Side-chain substitutions in a minibinder against a Pseudonocardia ACT domain-containing protein

The starting design was a helical minibinder of 92 residues that lay with its third and fourth helices against an ACT domain-containing protein from Pseudonocardia. All structures described here were computed, and every effect on binding is a prediction drawn from them rather than a measurement.

Target sequence, possibly a single domain of the protein: MADTRSTPEVLVTSSTLTRPTTATPAVEDCAQLVVEIGEPGTTLDALAKVVTMLRGRRWDVRAVDADLDAGVVRLSVRTDRAELLVGQLQRVVVVGSVSQG

Starting binder sequence: SNLYKGRNWSKEEVVRELLRILRELRRAAERGASSREGMAILEEMFELALSYEDAPLSRKIREIVREARRKGSMSIEEVVDYGEDVYYNFLV

The two are predicted to dock like this:
């Protein structure tokens, strides 16, 4: 007689609210960082240094967008420790400034 | 200290030695060493890094050194973070 639907997270299949639960959470959990290179003519070399550091420290980088003419590298990084990453980026020799978007 | 006396260290040799010392620092942190012990290891990395002549790099390393010393009191995790900063500035 005991019908134990003890966890009725279930009235489920009504599907009046069928939002996919498989959304791409990566974008929503990403920090957006803007890295300005100190000397724009060196941006490609600076990108190599930045990427090497990001990979070596195992940051979960989701996108890199480099504007070589402007001397700007934009990063999308999945992390809850963006302030730590900003500090690390600021201490790279070729980096002029770093901001969070 | 004896490792770079009387020698012209190539960048590659500095990188290799920095990595060896950084591994020592990481191991100290893993076993719960005090930040004082960690700082002593970090100071060895600073000395080695500053022995290498490259003006932009030396300037950045001196900035890192000043920041670390000005803090006075750091967690062992912060000490390791500075060691990694030194290493990665040399690696590329």
């Amino acid at each position: 007689m005991a019908d134990t639907r003890s966890t009725p997270e279930v009235l489920v299949t009504s599907s009046t609210l069928t939002r996919p639960t498989t959304a791409t959470p990566a974008v929503e959990d990403c920090a957006q960082l803007v890295v300005e290179i100190g000397e724009p003519g060196t941006t490609l070399d600076a990108l190599a240094k930045v990427v090497t550091m990001l990979r070596g420290r195992r940051w979960d980088v989701r996108a890199v967008d480099a504007d070589l003419d402007a001397g700007v590298v934009r990063l999308s990084v999945r992390t809850d420790r963006a302030e730590l990453l900003v500090g690390q980026l600021q201490r790279v020799v070729v980096v002029g400034s770093v901001s969070q978007g | 200290s004896n490792l770079y006396k009387g020698r012209n260290w190539s960048k590659e040799e500095v990188v290799r030695e920095l990595l060896r010392i950084l591994r020592e620092l990481r191991r100290a942190a893993e076993r719960g060493a005090s930040s004082r012990e960690g700082m002593a290891i970090l100071e060895e990395m600073f000395e080695l890094a500053l022995s290498y002549e490259d003006a932009p790099l030396s300037r950045k390393i001196r900035e890192i050194v000043r920041e670390a010393r000005r803090k006075g009191s750091m967690s062992i995790e912060e000490v390791v973070d500075y060691g990694e900063d030194v290493y990665y500035n040399f690696l590329v």

Helix 4 of the binder supplied most of the interface. Its D81 and D85 formed salt bridges with target R57 and R91, and its E84 paired with R57. Further along, binder Y88 rested on target M53, G56 and R57, binder N89 hydrogen bonded to the target backbone at R91 and V93, and binder L91 and V92 covered target T52. From helix 3, K60 and I64 leaned on target R91. Each mutant was made from, and compared with, the best design so far, called the baseline.

When the binder was given K5→A and V65→A, it was predicted to bind the target far better. Neither position, one in a loop and the other in helix 3, kept a steady contact with the target before or after. The contacts therefore did not explain the gain, and neither substitution could be credited alone. Both entered the baseline.

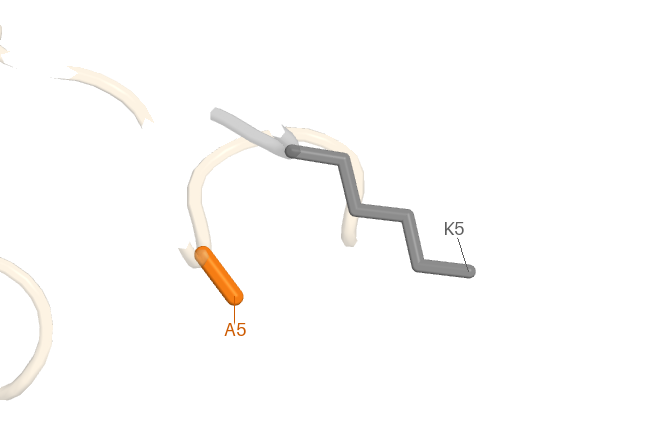
Binder K5→A, with the old binder laid onto the new pose, the old side chain gray and the new one orange; target residues, blue in close-ups, are too distant to be drawn here. In every panel, a dashed line is a polar contact in that particular model; only those that persist from model to model count as bonds in the text.

Against this baseline, P56→L with L57→Y was predicted to yield a better binder. In helix 3, P56 had only grazed target V93, whereas L56 packed against target E39. Binder Y57 kept the leucine's contact with target V93 and added a hydrogen bond to target K49, as suits a side chain combining a nonpolar ring with a hydroxyl. Binder K60 and N89 also settled onto target V92, while binder V92 stopped packing on target K49. The broader contact plausibly accounted for the gain, and the pair was carried forward.

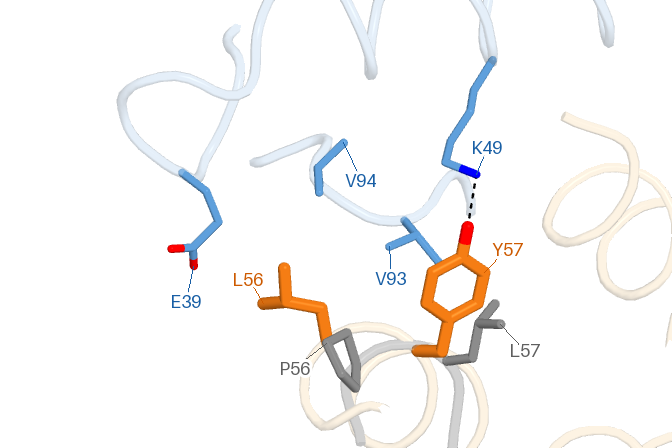
Binder P56→L and L57→Y beside target E39, K49, V93 and V94.

The combination of E67→L and Y88→L probably impaired binding, and by a large predicted margin. Binder E67 had formed a salt bridge with target R91, which L67 scarcely reached. Binder L88 lay against target M53 and R57 but lacked the tyrosine's packing on target G56 and its hydrogen bond to that residue's backbone. Either loss could have contributed, and the mutant was set aside.

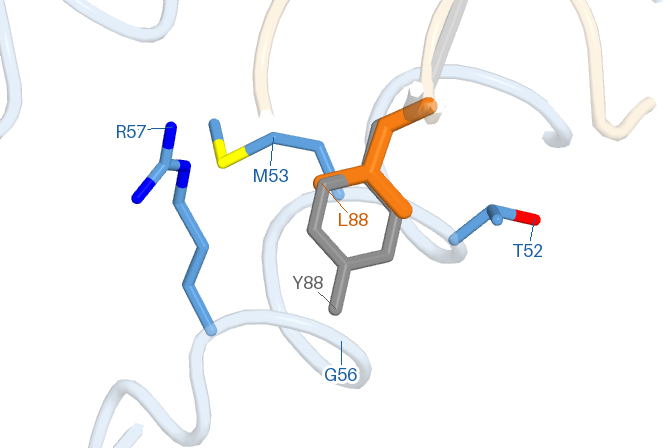
Binder Y88→L with target T52, M53, G56 and R57.

Judged against the baseline, R59→M with L91→Q conferred diminished binding in the model. Binder R59 had paired with target E39, and the uncharged methionine found no lasting partner. Binder Q91 still lay on target T52, but put a polar amide where there had been hydrocarbon. The two effects could not be separated, and neither substitution was kept.

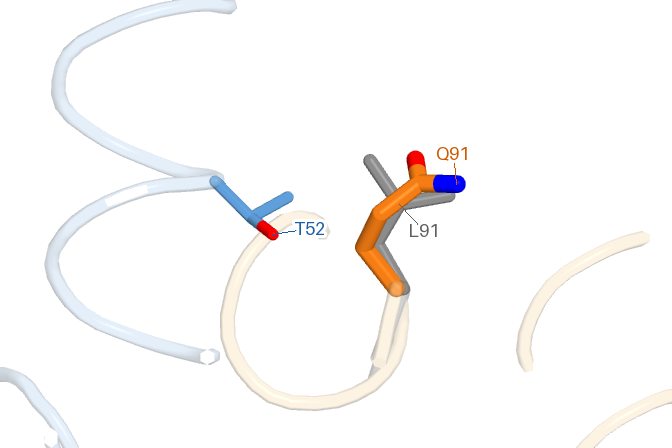
Binder L91→Q next to target T52.

For D81→E with L91→F, the prediction was greatly weakened binding relative to the baseline. Binder E81 retained the aspartate's bonds to target R57 and Q88 but lost the salt bridge to target R91, suggesting that an extra methylene misplaced the carboxylate. Binder F91 stayed on target T52, where its larger ring may have fitted less well. The baseline was retained.

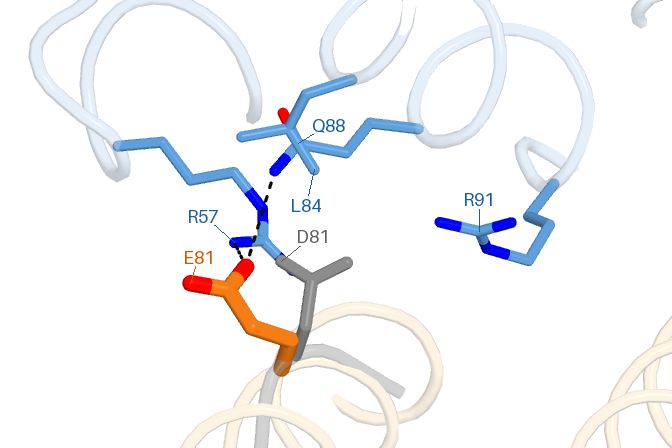
Binder D81→E among target R57, L84, Q88 and R91.

Where I64→M was made, predicted affinity was about preserved. Methionine packed against target R91 from helix 3 much as isoleucine had. Arginine has a hydrocarbon stem beneath its charged tip, and either aliphatic side chain appeared to be an adequate neighbour for it. The baseline kept I64.

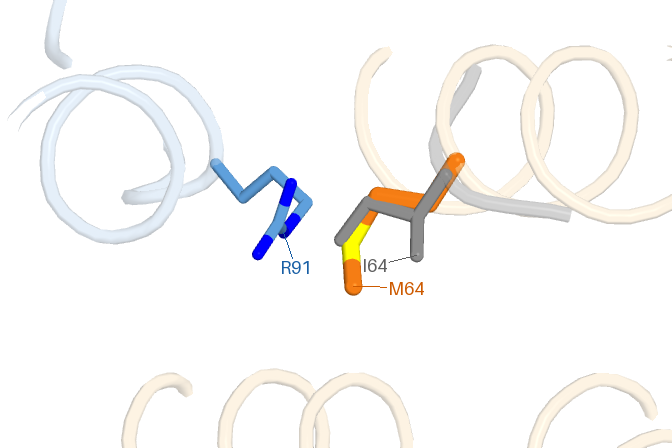
Binder I64→M against target R91.

Given E84→Q and D85→L, the binder was expected to bind far worse. In the baseline, these helix 4 acids formed salt bridges with target R57, and D85 also with target R91. The mutant could not be placed reliably on the target, so its contacts were unknown. A leucine facing charged arginines was a plausible liability, although this pair alone could not establish that. Neither substitution was adopted.

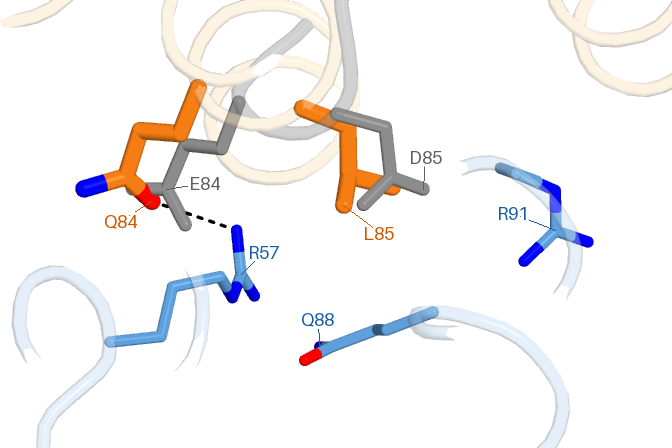
Binder E84→Q and D85→L with target R57, Q88 and R91.

Against the baseline, I64→Q was predicted to leave a far poorer binder. Glutamine still packed on target R91 and even added a hydrogen bond to its backbone. Since the similarly sized methionine had been tolerated, polarity was the likelier problem: burying an amide can cost more in lost hydration than a new hydrogen bond returns. Isoleucine stayed.

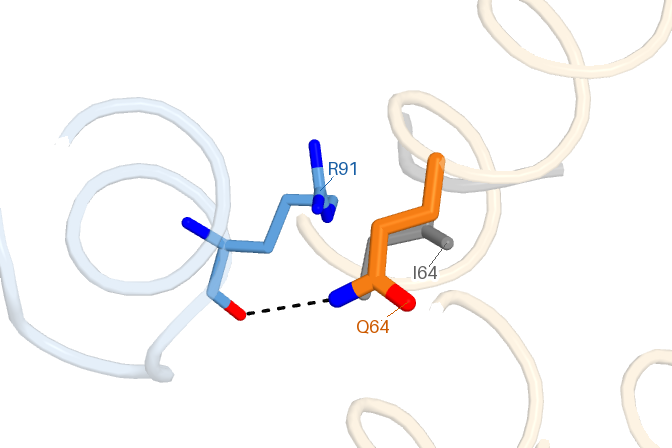
Binder I64→Q against target R91.

On its own, L91→Y probably impaired binding, and the computed loss was large. Tyrosine packed on target T52 as leucine had, but the salt bridge between binder E84 and target R57 disappeared. One interpretation was that a bulky ring at the end of helix 4 disturbed how the helix sat, which would also fit the earlier mutant containing F91. The binder kept L91.

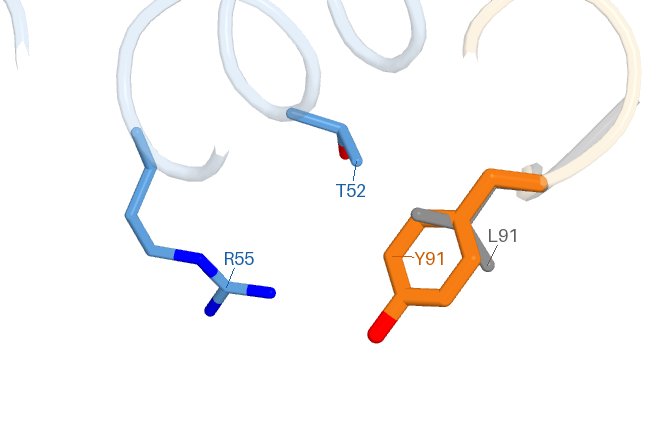
Binder L91→Y near target T52 and R55.

Judged against the baseline, R59→Y with I64→Y conferred greatly diminished predicted binding. Binder Y59 gave up the salt bridge to target E39 and held no steady contact, while Y64 stayed against target R91 and hydrogen bonded to its backbone. Elsewhere, binder L56 shifted from target E39 to V93, binder K60 left target V92, and binder E67 lost its salt bridge to target R91. These scattered changes suggested that helix 3 had been displaced, and the pair was discarded.

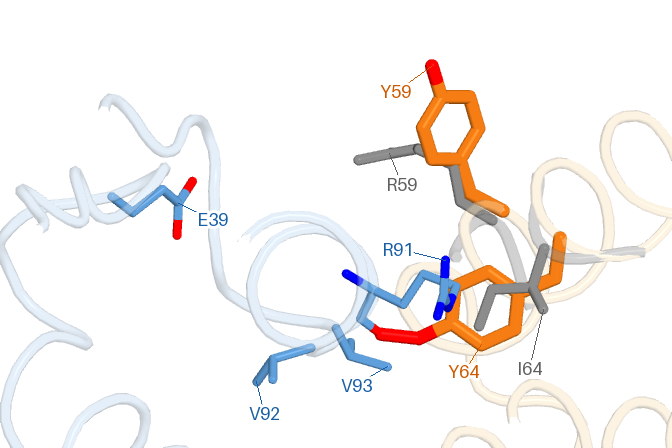
Binder R59→Y and I64→Y with target E39, R91, V92 and V93.

For I64→W with N89→Q, the computed verdict was much weaker binding. Binder I64 had rested on target R91, and N89 had hydrogen bonded to the target backbone at R91 and V93 while packing on V92 and V93. No trustworthy arrangement of the mutant complex emerged. The bulk of tryptophan or the longer reach of glutamine might each have spoiled a close fit, and the baseline stood.

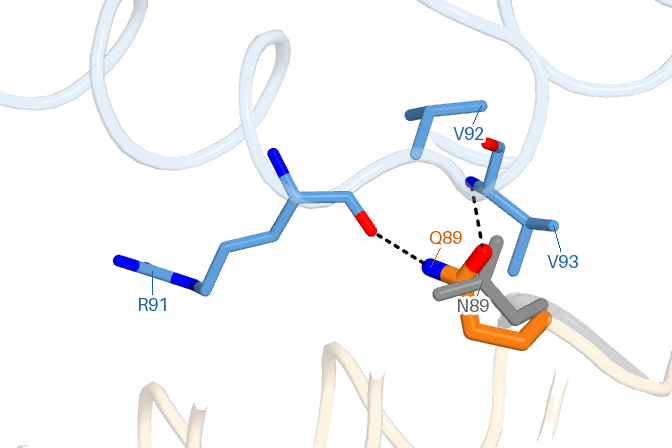
Binder N89→Q beside target R91, V92 and V93.

Where E84→Q was made alone, modelled affinity held roughly steady. The salt bridge to target R57 gave way to a hydrogen bond and packing with the same residue, so the charge at binder position 84 seemed dispensable. This pointed to D85→L, alone or in combination, as the source of the earlier double mutant's large loss. E84 remained in the baseline.

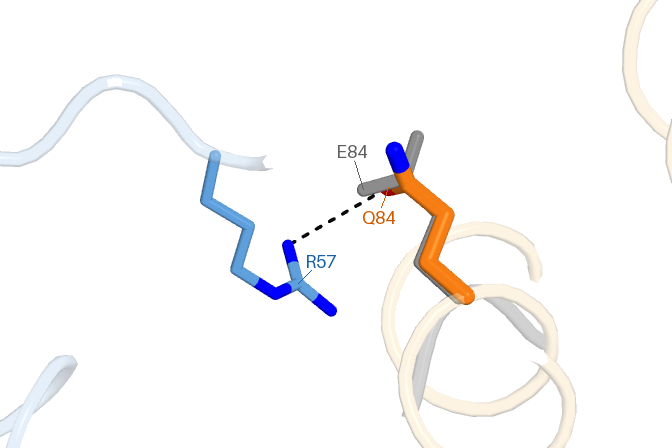
Binder E84→Q next to target R57.

When given E84→R and L91→M, the binder was predicted to bind worse. Binder R84 packed on target R57 and hydrogen bonded to the backbone of target G56, but it brought a positive charge close to R57. Binder M91 maintained the contact with target T52. Repulsion was a reasonable explanation, although a cost from the methionine could not be excluded. Both were dropped.

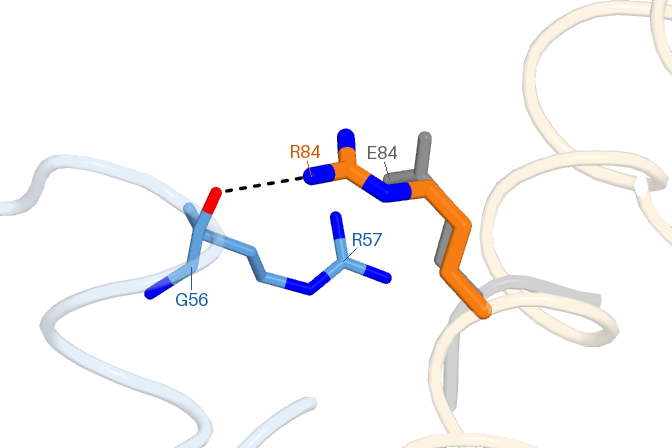
Binder E84→R with target G56 and R57.

Against the baseline, D85→Q was predicted to produce a poorer binder. Glutamine packed on target Q88 and R91 but replaced the aspartate's salt bridges to target R57 and R91 with no polar bond. Binder K71 also came near the like charge of target R91. The longer side chain seemed unable to bring its polar end to the arginines, and it was not retained.

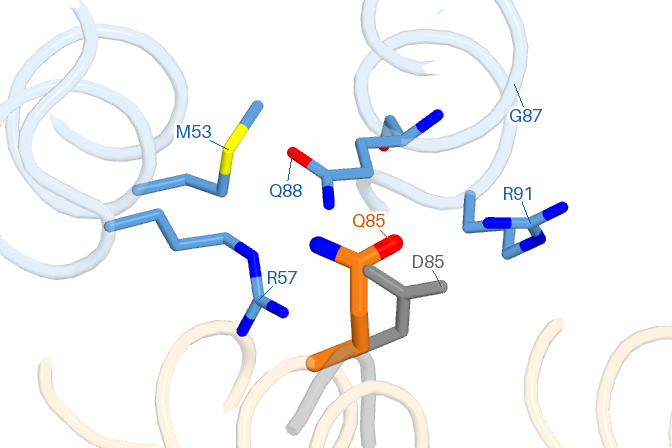
Binder D85→Q among target M53, R57, G87, Q88 and R91.

According to the model, E67→W probably made little difference to binding. Tryptophan exchanged the salt bridge to target R91 for packing against target Q90 and R91, perhaps an even trade. That tolerance cast suspicion on Y88→L in the earlier mutant containing L67, although leucine had not offered comparable packing at position 67. The baseline kept E67.

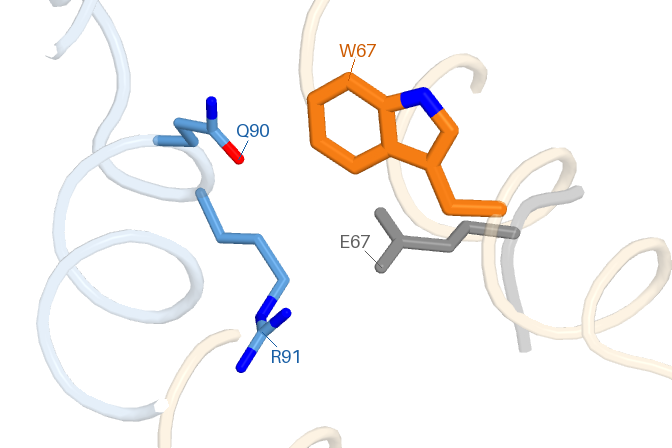
Binder E67→W beside target Q90 and R91.

Judged against the baseline, D85→S conferred improved predicted binding. Serine replaced the salt bridges with hydrogen bonds to target R57 and R91 and still packed on R91, while binder Y82 gained a hydrogen bond to that same arginine. Taken with the leucine and glutamine mutants, this suggested that the site needed a short side chain able to bond to the arginines more than it needed a negative charge. S85 joined the baseline.

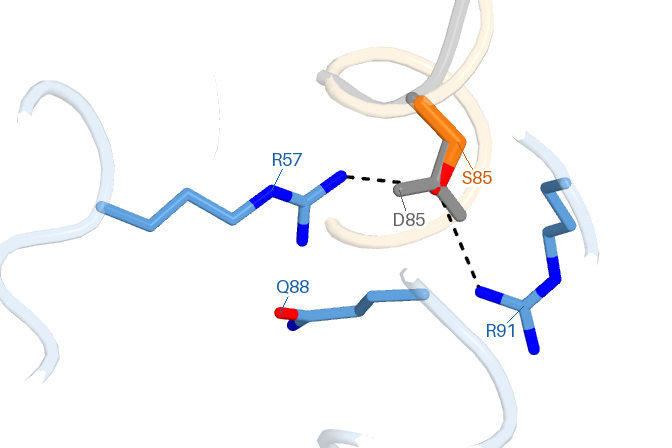
Binder D85→S with target R57, Q88 and R91.

For E84→S, the prediction was essentially unchanged binding relative to the new baseline. Serine only brushed target R57, with which glutamate had formed a salt bridge. As with E84→Q, that bridge appeared to add little, possibly because binder D81 and S85 already engaged the arginine. The substitution was not carried forward.

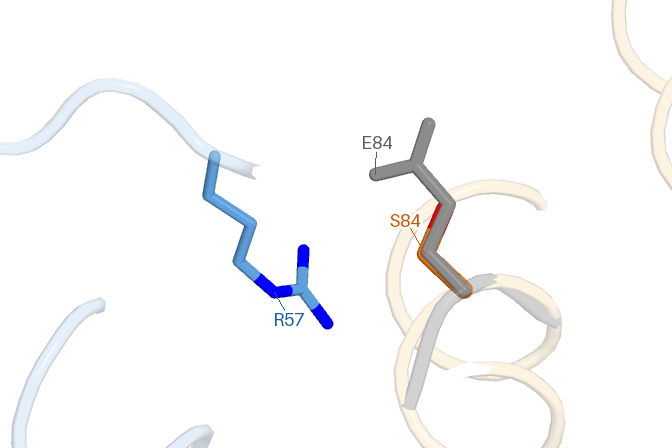
Binder E84→S next to target R57.

Where L56→A was made, expected affinity stayed about the same. Alanine lost the packing on target E39 and made only glancing contact with target V93, and the salt bridge from binder R59 to E39 lapsed as well. Contact with E39 thus seemed optional, which hinted that Y57 had mattered more in the earlier gain at positions 56 and 57. L56 was left in place.

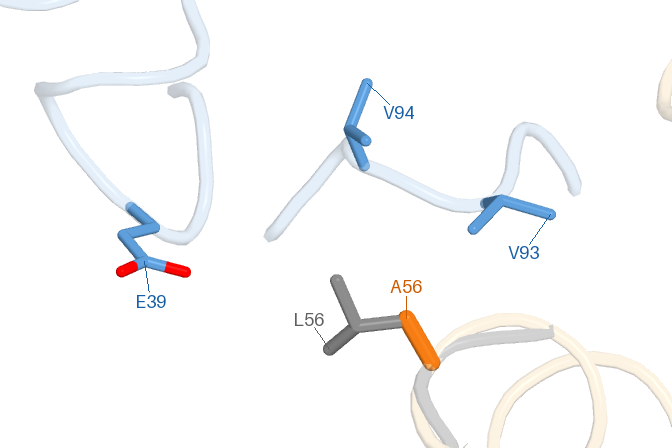
Binder L56→A near target E39, V93 and V94.

Given N89→G, the binder was expected to bind the target worse. Asparagine had made a backbone hydrogen bond with target K49, bonded to the target backbone at R91 and V93, and packed on target V92 and V93. Glycine merely skimmed K49 and V93, and new packing of binder E84 on target R57 apparently did not compensate. The lost contacts, perhaps with glycine's tendency to loosen a helix, offered a likely explanation. N89 was retained.

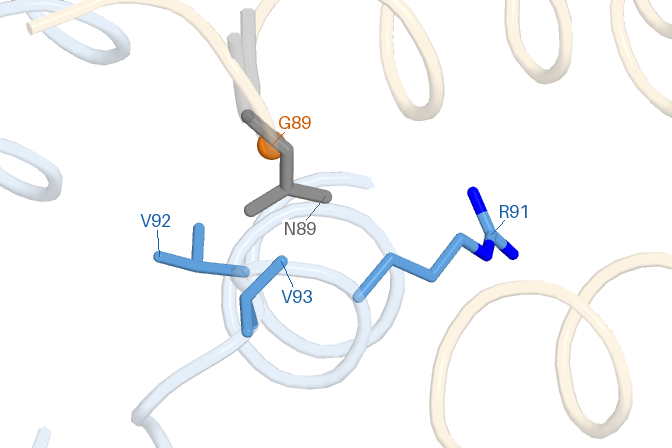
Binder N89→G beside target R91, V92 and V93.

The best design overall carried K5→A, P56→L, L57→Y, V65→A and D85→S. It was predicted to bind far better than the starting design, and its interface was modelled with confidence.

Final binder sequence: SNLYAGRNWSKEEVVRELLRILRELRRAAERGASSREGMAILEEMFELALSYEDALYSRKIREIAREARRKGSMSIEEVVDYGESVYYNFLV

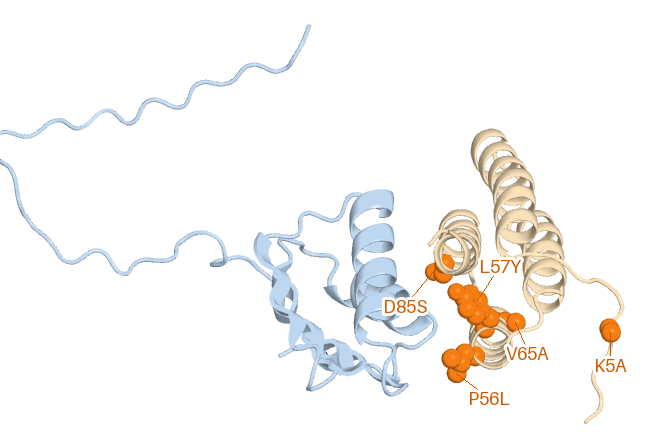
The whole final complex, with the target pale blue, the binder pale orange and the side chains that differ from the start shown as orange spheres.

Taken together, the predictions favored a binder that surrounded target R57 and R91 with closely fitting side chains. On the binder, this meant a short hydrogen-bonding residue at position 85, where serine outperformed aspartate, and an aliphatic isoleucine or methionine at 64. Asparagine at 89 tied helix 4 to the target backbone at R91 and V93, and leucine at binder position 91 suited target T52. With less certainty, because they were changed only in pairs, the predictions also favored binder D81 bridging the arginines, Y88 over target M53 and G56, and Y57 reaching target K49 and V93. The alanines at binder positions 5 and 65 were favored jointly, for reasons the contacts did not reveal.

Binder positions 56, 67 and 84 were more permissive, although a positive charge at 84 was suspect. The predictions argued against glutamine at 64 or 85, glycine at 89 and tyrosine at 91. Paired substitutions added warnings against aromatic rings at 64, leucine at 85, phenylalanine at 91 and longer side chains at 81 or 89. Across this modelled interface, suitable size and polarity were a better guide than the mere presence of a salt bridge or an added hydrogen bond.